Client: What surface does this nanobody cover on its target, a CYTH domain-containing protein from unclassified Oleiphilus?

The target is: MPKEIELKLSVVGESLAVLESLEACLSNQGFVLELQRKPLQNIYYDTPDKILNQHRMALRVRKKGDAFIQTLKTKGKSVSGLSERGEWEWELADNKLDISLLEGLDVWPEGMNLESLNAVFETNFVRHQVLIEWQGSEIELAFDQGEVLSKGKCLPIKEIELELMSGEVEALKSLAAVLGQAIHLKASDTSKAERGYSLLAAS

The starting binder is: QLQLVESGGGLVQAGGSLRLSCTASGSTYAMGWFRQGPGKEREFVASIGRSSGRTYYVDSVKGRFTISRDNAKNTLYLQMNSLKSEDTAVYYCAATTTRIPRPLDHWGKGTRVTVSS

Predicted starting complex, target first:
Amino acid sequence: MPKEIELKLSVVGESLAVLESLEACLSNQGFVLELQRKPLQNIYYDTPDKILNQHRMALRVRKKGDAFIQTLKTKGKSVSGLSERGEWEWELADNKLDISLLEGLDVWPEGMNLESLNAVFETNFVRHQVLIEWQGSEIELAFDQGEVLSKGKCLPIKEIELELMSGEVEALKSLAAVLGQAIHLKASDTSKAERGYSLLAAS
Amino acid sequence: QLQLVESGGGLVQAGGSLRLSCTASGSTYAMGWFRQGPGKEREFVASIGRSSGRTYYVDSVKGRFTISRDNAKNTLYLQMNSLKSEDTAVYYCAATTTRIPRPLDHWGKGTRVTVSS
Repeated sequence: MPKEIELKLSVVGESLAVLESLEACLSNQGFVLELQRKPLQNIYYDTPDKILNQHRMALRVRKKGDAFIQTLKTKGKSVSGLSERGEWEWELADNKLDISLLEGLDVWPEGMNLESLNAVFETNFVRHQVLIEWQGSEIELAFDQGEVLSKGKCLPIKEIELELMSGEVEALKSLAAVLGQAIHLKASDTSKAERGYSLLAAS
Repeated sequence: QLQLVESGGGLVQAGGSLRLSCTASGSTYAMGWFRQGPGKEREFVASIGRSSGRTYYVDSVKGRFTISRDNAKNTLYLQMNSLKSEDTAVYYCAATTTRIPRPLDHWGKGTRVTVSS
């Protein structure tokens, strides 16, 4: 099972210049880089009784330019912003959930009805990202800004994610400390999906 | 072993201009300028990427300094205009030889710039 290891940092406050501060911080550390801007639109799916959420799973279809990506994340751990989760991705031909890709997996609760999956909420945000090398590790750095949307309500998305592509978790923590000197950041164990479910429950 | 050789430093009056050059002994990816004033820590001044040509400047030099590069000559430039006494420093060229961005890790020996008031 492929695993995702990342450190999530929420941006504290209403600063409008976070991207500029991030770029300045990285330049001061001696980086020369260009963050790639990627608008991302995501639709999350679950059963009527929310079986995926009950088992700490999340299923989405993401539109990224002309590409459509189906992602399943499984139950994992998150402590002080650092998380590890199983993750599958499939490229799709269109912006529709493909149940046939899910049927071969050995992760479903007994009695799971894949045919009952329907859209439950969405997230829309812009990601600015780059792959970097820091202290011998390869890290994908992303700044996400946008919103979680459910039933006419929204919650903000404003966060930095540091994903470990290779190397040591200590490099994630070291980089987070450096970024924290320039940007007011707080470690967060709450995923975008969890925020979506909180909106859904509040309605 | 990548070598970086700075040139173009000197004495100049406040308000004047100076152009620094840095020649690399081989191909580089990212390049930049740092400076160290008397009794101060080394600080970032400006940087430039190889392919995109994207530039970044520390706020204190924006609008006065211009970084550029000539990849065919493996040479980095810093055009410094409207110089101030606080620009007095040893200026260091720095570079990487890797495509994946990392902190600049190859350094020249520096060239001294003195701005008299």

Consultant: It covers the end of a target helix around Ser27, the loop from Gly30 to Glu34, and a strand from Leu131 to Trp134. The patch offers hydrophobic side chains, accessible backbone and several glutamates. Numbering is sequential along each chain, not by an antibody scheme. All structures and binding outcomes here are computed, not measured.

Client: Round one makes the binder changes Arg102→Ser and Pro103→Gly. What happens?

Consultant: Arg102 forms a salt bridge with target Glu133, and Pro103 rests against target Phe31 and Trp134. Predicted affinity decreases sharply. No reliable binding pose emerges, and the two effects cannot be separated. The starting design remains the current lead.

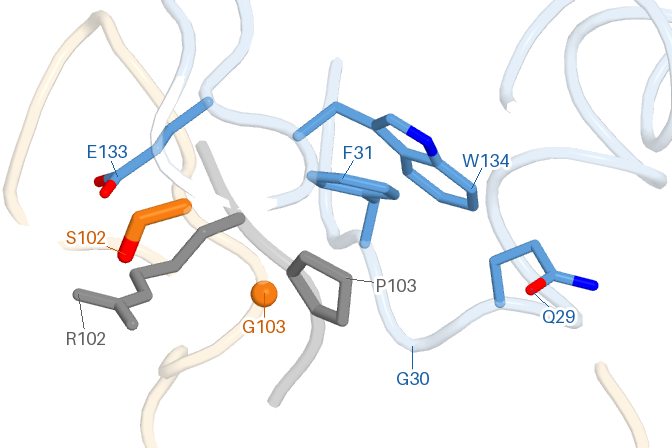
Binder Arg102→Ser and Pro103→Gly near target Phe31, Glu133 and Trp134, with old side chains gray, new ones orange and target residues blue. The close-ups each come from a single predicted structure, whose polar contacts are dashed; the text goes by what most predictions agree on, which may be fewer bonds.

Client: What about Gly49→Ser with Ile100→Met?

Consultant: Gly49 grazes target Val32, while Ile100 lies along target Leu131, Ile132 and Glu133. The pair is computed to be favorable, and both changes enter the current lead. Ser49 still only grazes Val32, whereas Met100 keeps the strand contacts and adds target Glu138. Methionine's longer, flexible chain may explain the gain, though neither change is tested alone.

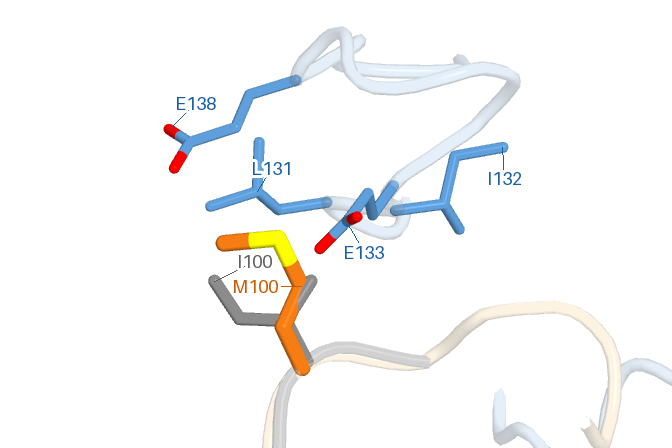
Binder Ile100→Met beside target Leu131, Ile132, Glu133 and Glu138.

Client: How does Met100→Thr fare?

Consultant: Met100 spans target Leu131 through Glu133 and reaches Glu138. The variant is a much poorer predicted binder, so methionine stays. The complex cannot be modelled with confidence; threonine is probably too short and polar to cover that surface as methionine or isoleucine does.

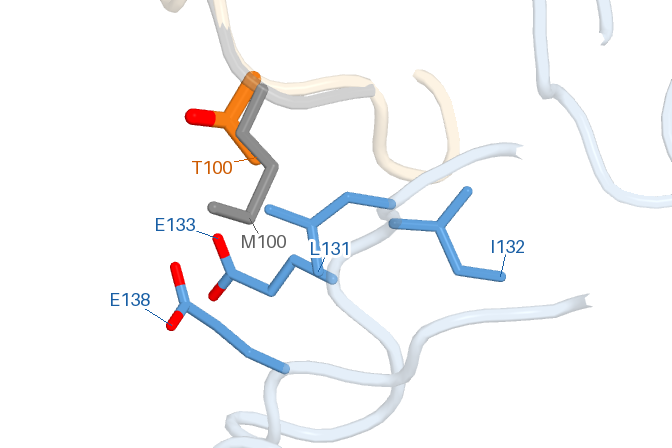
Binder Met100→Thr with target Leu131, Ile132, Glu133 and Glu138.

Client: And Leu104→Gln?

Consultant: Leu104 makes a backbone-to-backbone hydrogen bond with target Gly30 and leans on target Val32. The change is predicted to be very harmful and is dropped. The binder's placement becomes uncertain. Glutamine has the same backbone groups, so the likely problem is its polar amide beside a hydrophobic valine.

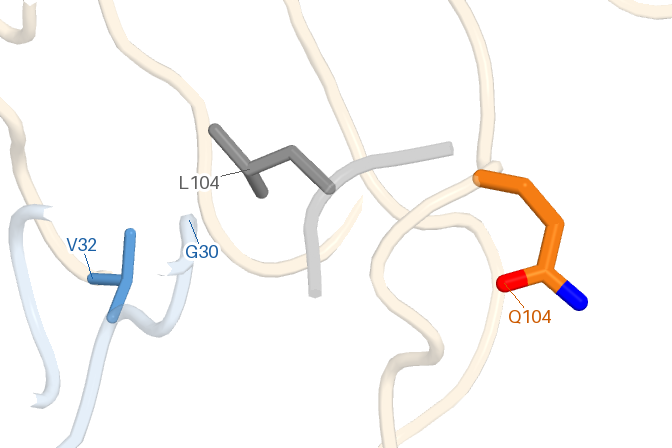
Binder Leu104→Gln, overlaid on the earlier pose, with target Gly30 and Val32.

Client: What does Ala30→Thr do in round five?

Consultant: The binder's Ala30 also sits against target Val32. Predicted affinity decreases steeply, and alanine is kept. There is no dependable pose to inspect, but threonine's branched, partly polar side chain may crowd a spot suited to a methyl group.

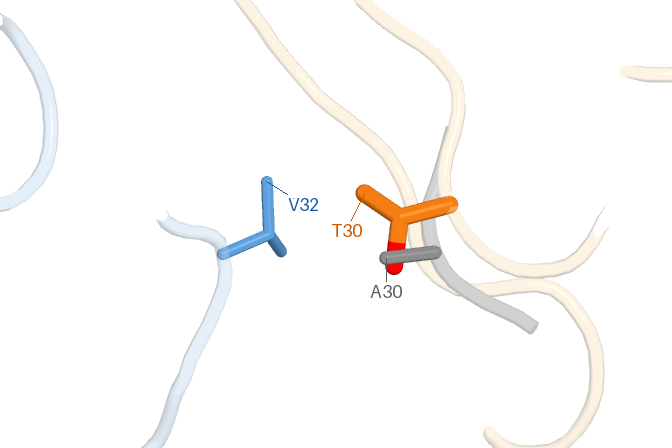
Binder Ala30→Thr next to target Val32.

Client: How about Pro101→Val?

Consultant: Pro101 touches target Leu33, and its backbone hydrogen-bonds to that of target Glu133. Valine is computed to be strongly unfavorable and is not retained. No convincing arrangement is found. Proline's ring restricts the backbone, plausibly holding this binder loop in shape to pair with the target strand.

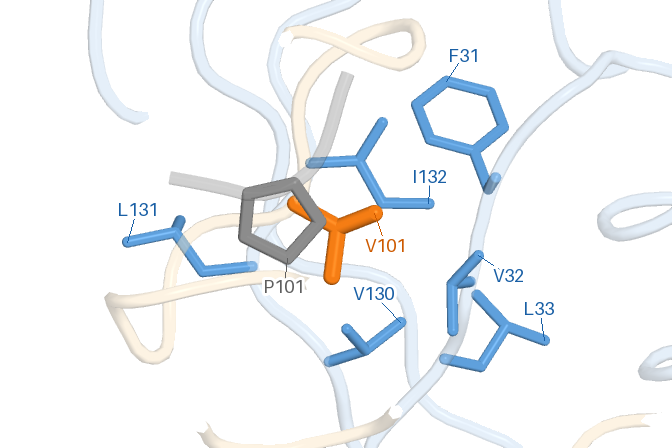
Binder Pro101→Val among target Phe31 to Leu33 and Val130 to Ile132.

Client: What if Pro103→Gly is made alone?

Consultant: Pro103 nestles against the rings of target Phe31 and Trp134. This is a far poorer predicted binder than the current lead, and its pose is unresolved even with Arg102 present. Glycine removes the ring and frees the backbone, so it probably costs both packing and loop rigidity.

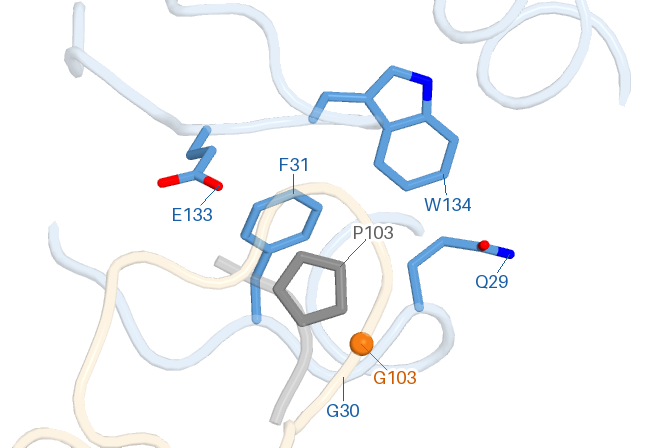
Binder Pro103→Gly, overlaid on the earlier pose, near target Phe31 and Trp134.

Client: Round eight combines Ser47→Arg and Tyr56→Ile. What follows?

Consultant: Ser47 contacts target Val32. In the current lead, Tyr56 lies against target Leu33 and hydrogen-bonds to its backbone. Predicted affinity decreases, so neither change is kept. Arg47 still meets Val32, but Ile56 merely brushes target Ser27, and a salt bridge between binder Arg54 and target Glu34 disappears. The lost tyrosine hydrogen bond, arginine's bulk or both could be responsible.

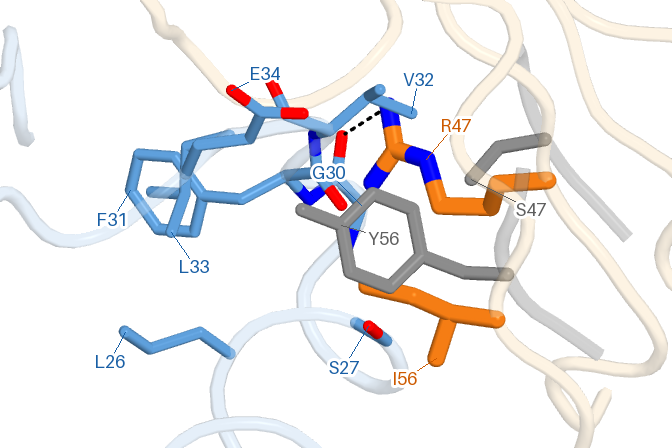
Binder Ser47→Arg and Tyr56→Ile with target Ser27, Val32, Leu33 and Glu34.

Client: And Arg102→Ser with Pro103→Gly, this time on the current lead?

Consultant: Arg102 still pairs with target Glu133, and Pro103 with target Phe31 and Trp134. The combination is again predicted to be very harmful and is discarded. It yields no trustworthy pose, so Ser49 and Met100 apparently cannot compensate.

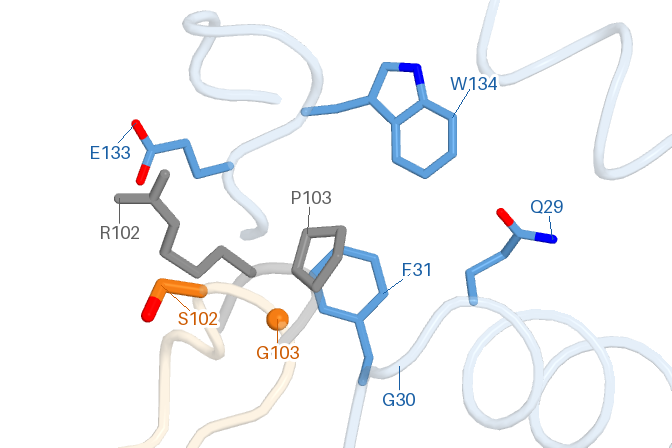
Binder Arg102→Ser and Pro103→Gly beside target Phe31, Glu133 and Trp134.

Client: What comes of Pro101→Tyr?

Consultant: That proline links target Leu33 with the backbone of target Glu133. Predicted affinity decreases greatly, and proline stays. The new contacts cannot be assigned. Since valine and tyrosine fare alike, proline's compact shape and backbone constraint probably matter more than hydrophobic bulk.

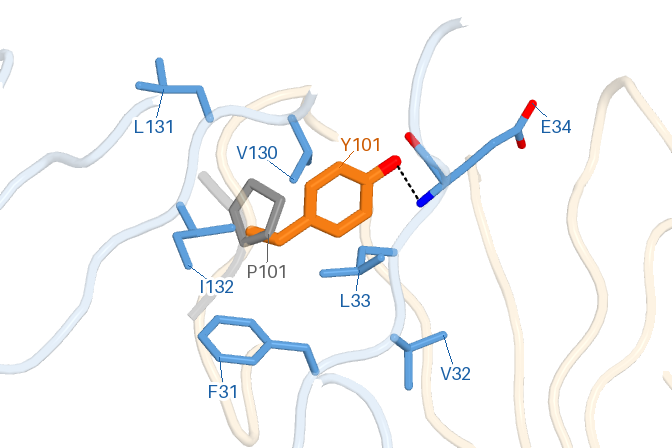
Binder Pro101→Tyr among target Phe31 to Glu34 and Val130 to Ile132.

Client: And Arg102→Tyr?

Consultant: Arg102 both lies against target Glu133 and pairs with its charge. The change is computed to be highly unfavorable and is set aside. No clear binding mode remains. Tyrosine offers bulk but no positive charge, which suggests that the salt bridge matters.

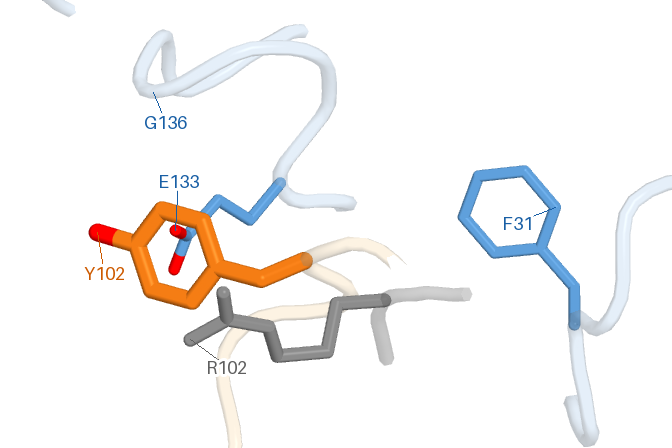
Binder Arg102→Tyr, overlaid on the earlier pose, with target Phe31, Glu133 and Gly136.

Client: How does Pro103→Val do in round twelve?

Consultant: Pro103 faces the target's aromatic pair, Phe31 and Trp134. Valine makes a much poorer predicted binder, leaving the current lead unchanged. Its placement is unreliable. Valine is nonpolar and close to proline in size, so the ring's geometry seems to be what both it and glycine lack.

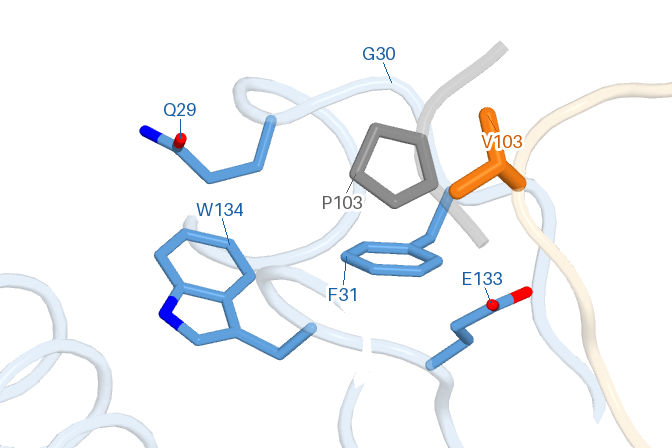
Binder Pro103→Val near target Phe31 and Trp134.

Client: What about Arg102→Val?

Consultant: Arg102 supplies the counter-charge to target Glu133. Replacing it is predicted to be severely harmful, so arginine remains. The pose is again uncertain. Serine, tyrosine and valine differ widely but are all neutral, consistent with a need for a long, positive side chain.

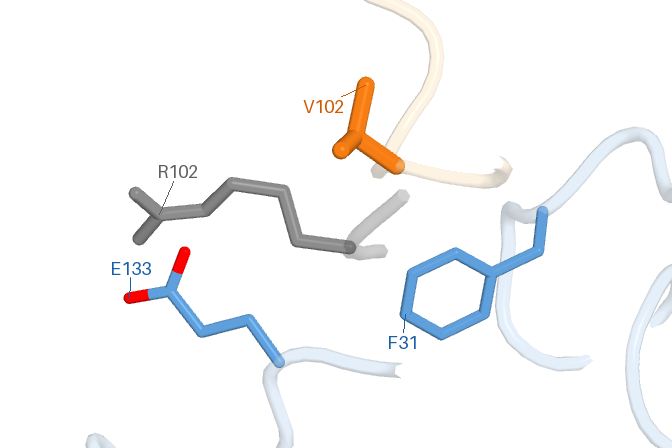
Binder Arg102→Val with target Phe31 and Glu133.

Client: And Leu104→Thr?

Consultant: Leu104 covers target Val32 beside its backbone bond to target Gly30. Predicted affinity decreases markedly, and leucine is retained. No credible complex results. Like glutamine, threonine probably offers too little nonpolar surface to that valine.

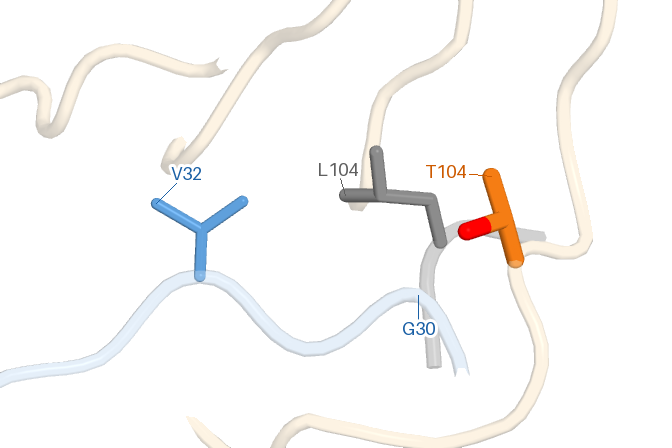
Binder Leu104→Thr, overlaid on the earlier pose, with target Gly30 and Val32.

Client: What does Arg54→Tyr do?

Consultant: Arg54, paired with target Glu23 at the start, lies against target Glu34 in the current lead and forms a salt bridge there. Predicted affinity increases greatly, and Tyr54 is carried forward. It gives up the salt bridge but keeps touching Glu34 and adds target Leu33. A flat ring may fit this loop better than a flexible arginine, whose charge pairing perhaps contributes little.

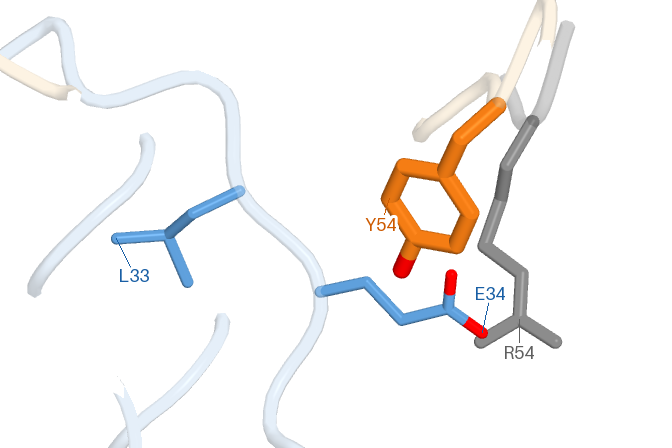
Binder Arg54→Tyr beside target Leu33 and Glu34.

Client: How about Ile48→Val?

Consultant: Ile48 has only glancing contact with target Val32. The change is computed to be unfavorable and is dropped. Valine's contact is just as marginal, so the interface contacts do not explain the result.

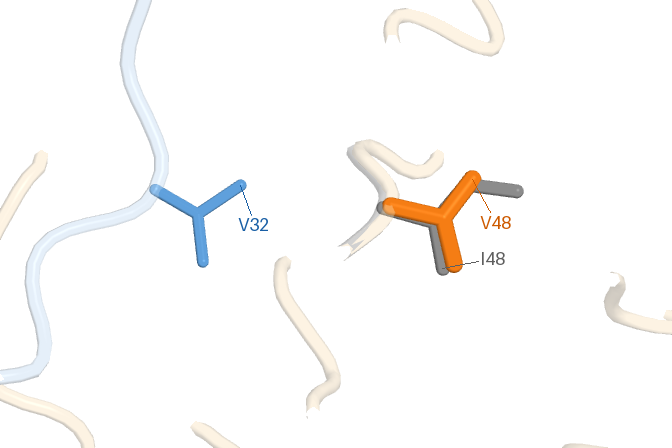
Binder Ile48→Val near target Val32.

Client: And Ser47→Gly?

Consultant: Ser47 rests on target Val32. Glycine is predicted to be helpful and joins the current lead. It scarcely reaches Val32, and binder Leu104 loses some packing against target Gly30, but binder Tyr54 gains a hydrogen bond to the backbone of target Leu33. Removing the side chain may let the binder settle into a position that allows this bond.

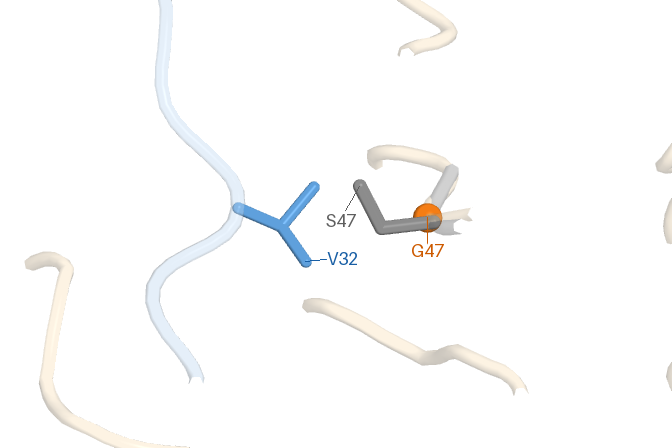
Binder Ser47→Gly next to target Val32.

Client: What happens with Tyr54→Phe and Leu104→Phe together?

Consultant: Tyr54 now lies along target Val32, Leu33 and Glu34 and bonds to the Leu33 backbone. Leu104 touches Val32 and bonds to target Gly30. The variant is a poorer predicted binder and is not adopted. Phe54 keeps the packing but, lacking a hydroxyl, loses the hydrogen bond. Phe104 keeps leucine's contacts and adds packing against Gly30. The missing bond is a plausible cause, though extra bulk at position 104 could contribute.

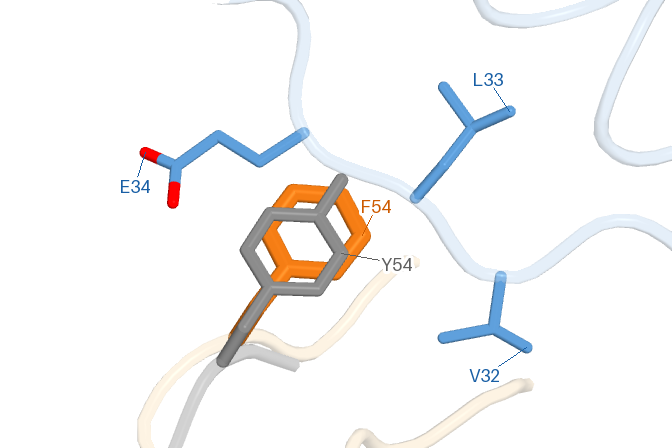
Binder Tyr54→Phe with target Val32, Leu33 and Glu34.

Client: Which design is best overall?

Consultant: The one carrying Ser47→Gly, Gly49→Ser, Arg54→Tyr and Ile100→Met. It is a far better predicted binder than the start, with a confidently modelled interface.

Its sequence is: QLQLVESGGGLVQAGGSLRLSCTASGSTYAMGWFRQGPGKEREFVAGISRSSGYTYYVDSVKGRFTISRDNAKNTLYLQMNSLKSEDTAVYYCAATTTRMPRPLDHWGKGTRVTVSS

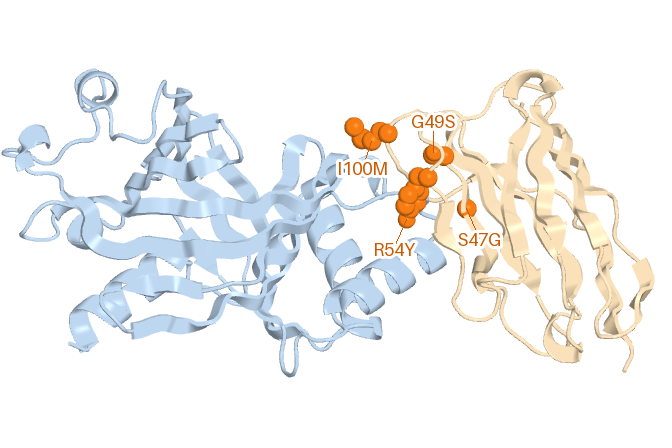
The whole final complex, with the target pale blue, the binder pale orange and side chains that differ from the start as orange spheres.

Client: So what does this target want from a binder?

Consultant: The predictions favor an interface built on binder positions 100 to 104. That means a sizeable hydrophobic residue such as methionine at 100 along the target strand, proline at 101 against target Leu33, arginine at 102 for target Glu133, proline at 103 against target Phe31 and Trp134, and leucine at 104 on target Val32. Backbone hydrogen bonds to target Glu133 and Gly30 hold this stretch in the models.

Elsewhere on the binder, they favor small residues near target Val32, namely Ala30 and Gly47, and isoleucine over valine at 48. Tyrosine suits 54, with its ring on the target loop and its hydroxyl available to the backbone. They argue against replacing either proline, neutralizing 102, putting polar residues at 100 or 104, or placing threonine at 30. Keeping Tyr56 also looks prudent, though it is never changed alone.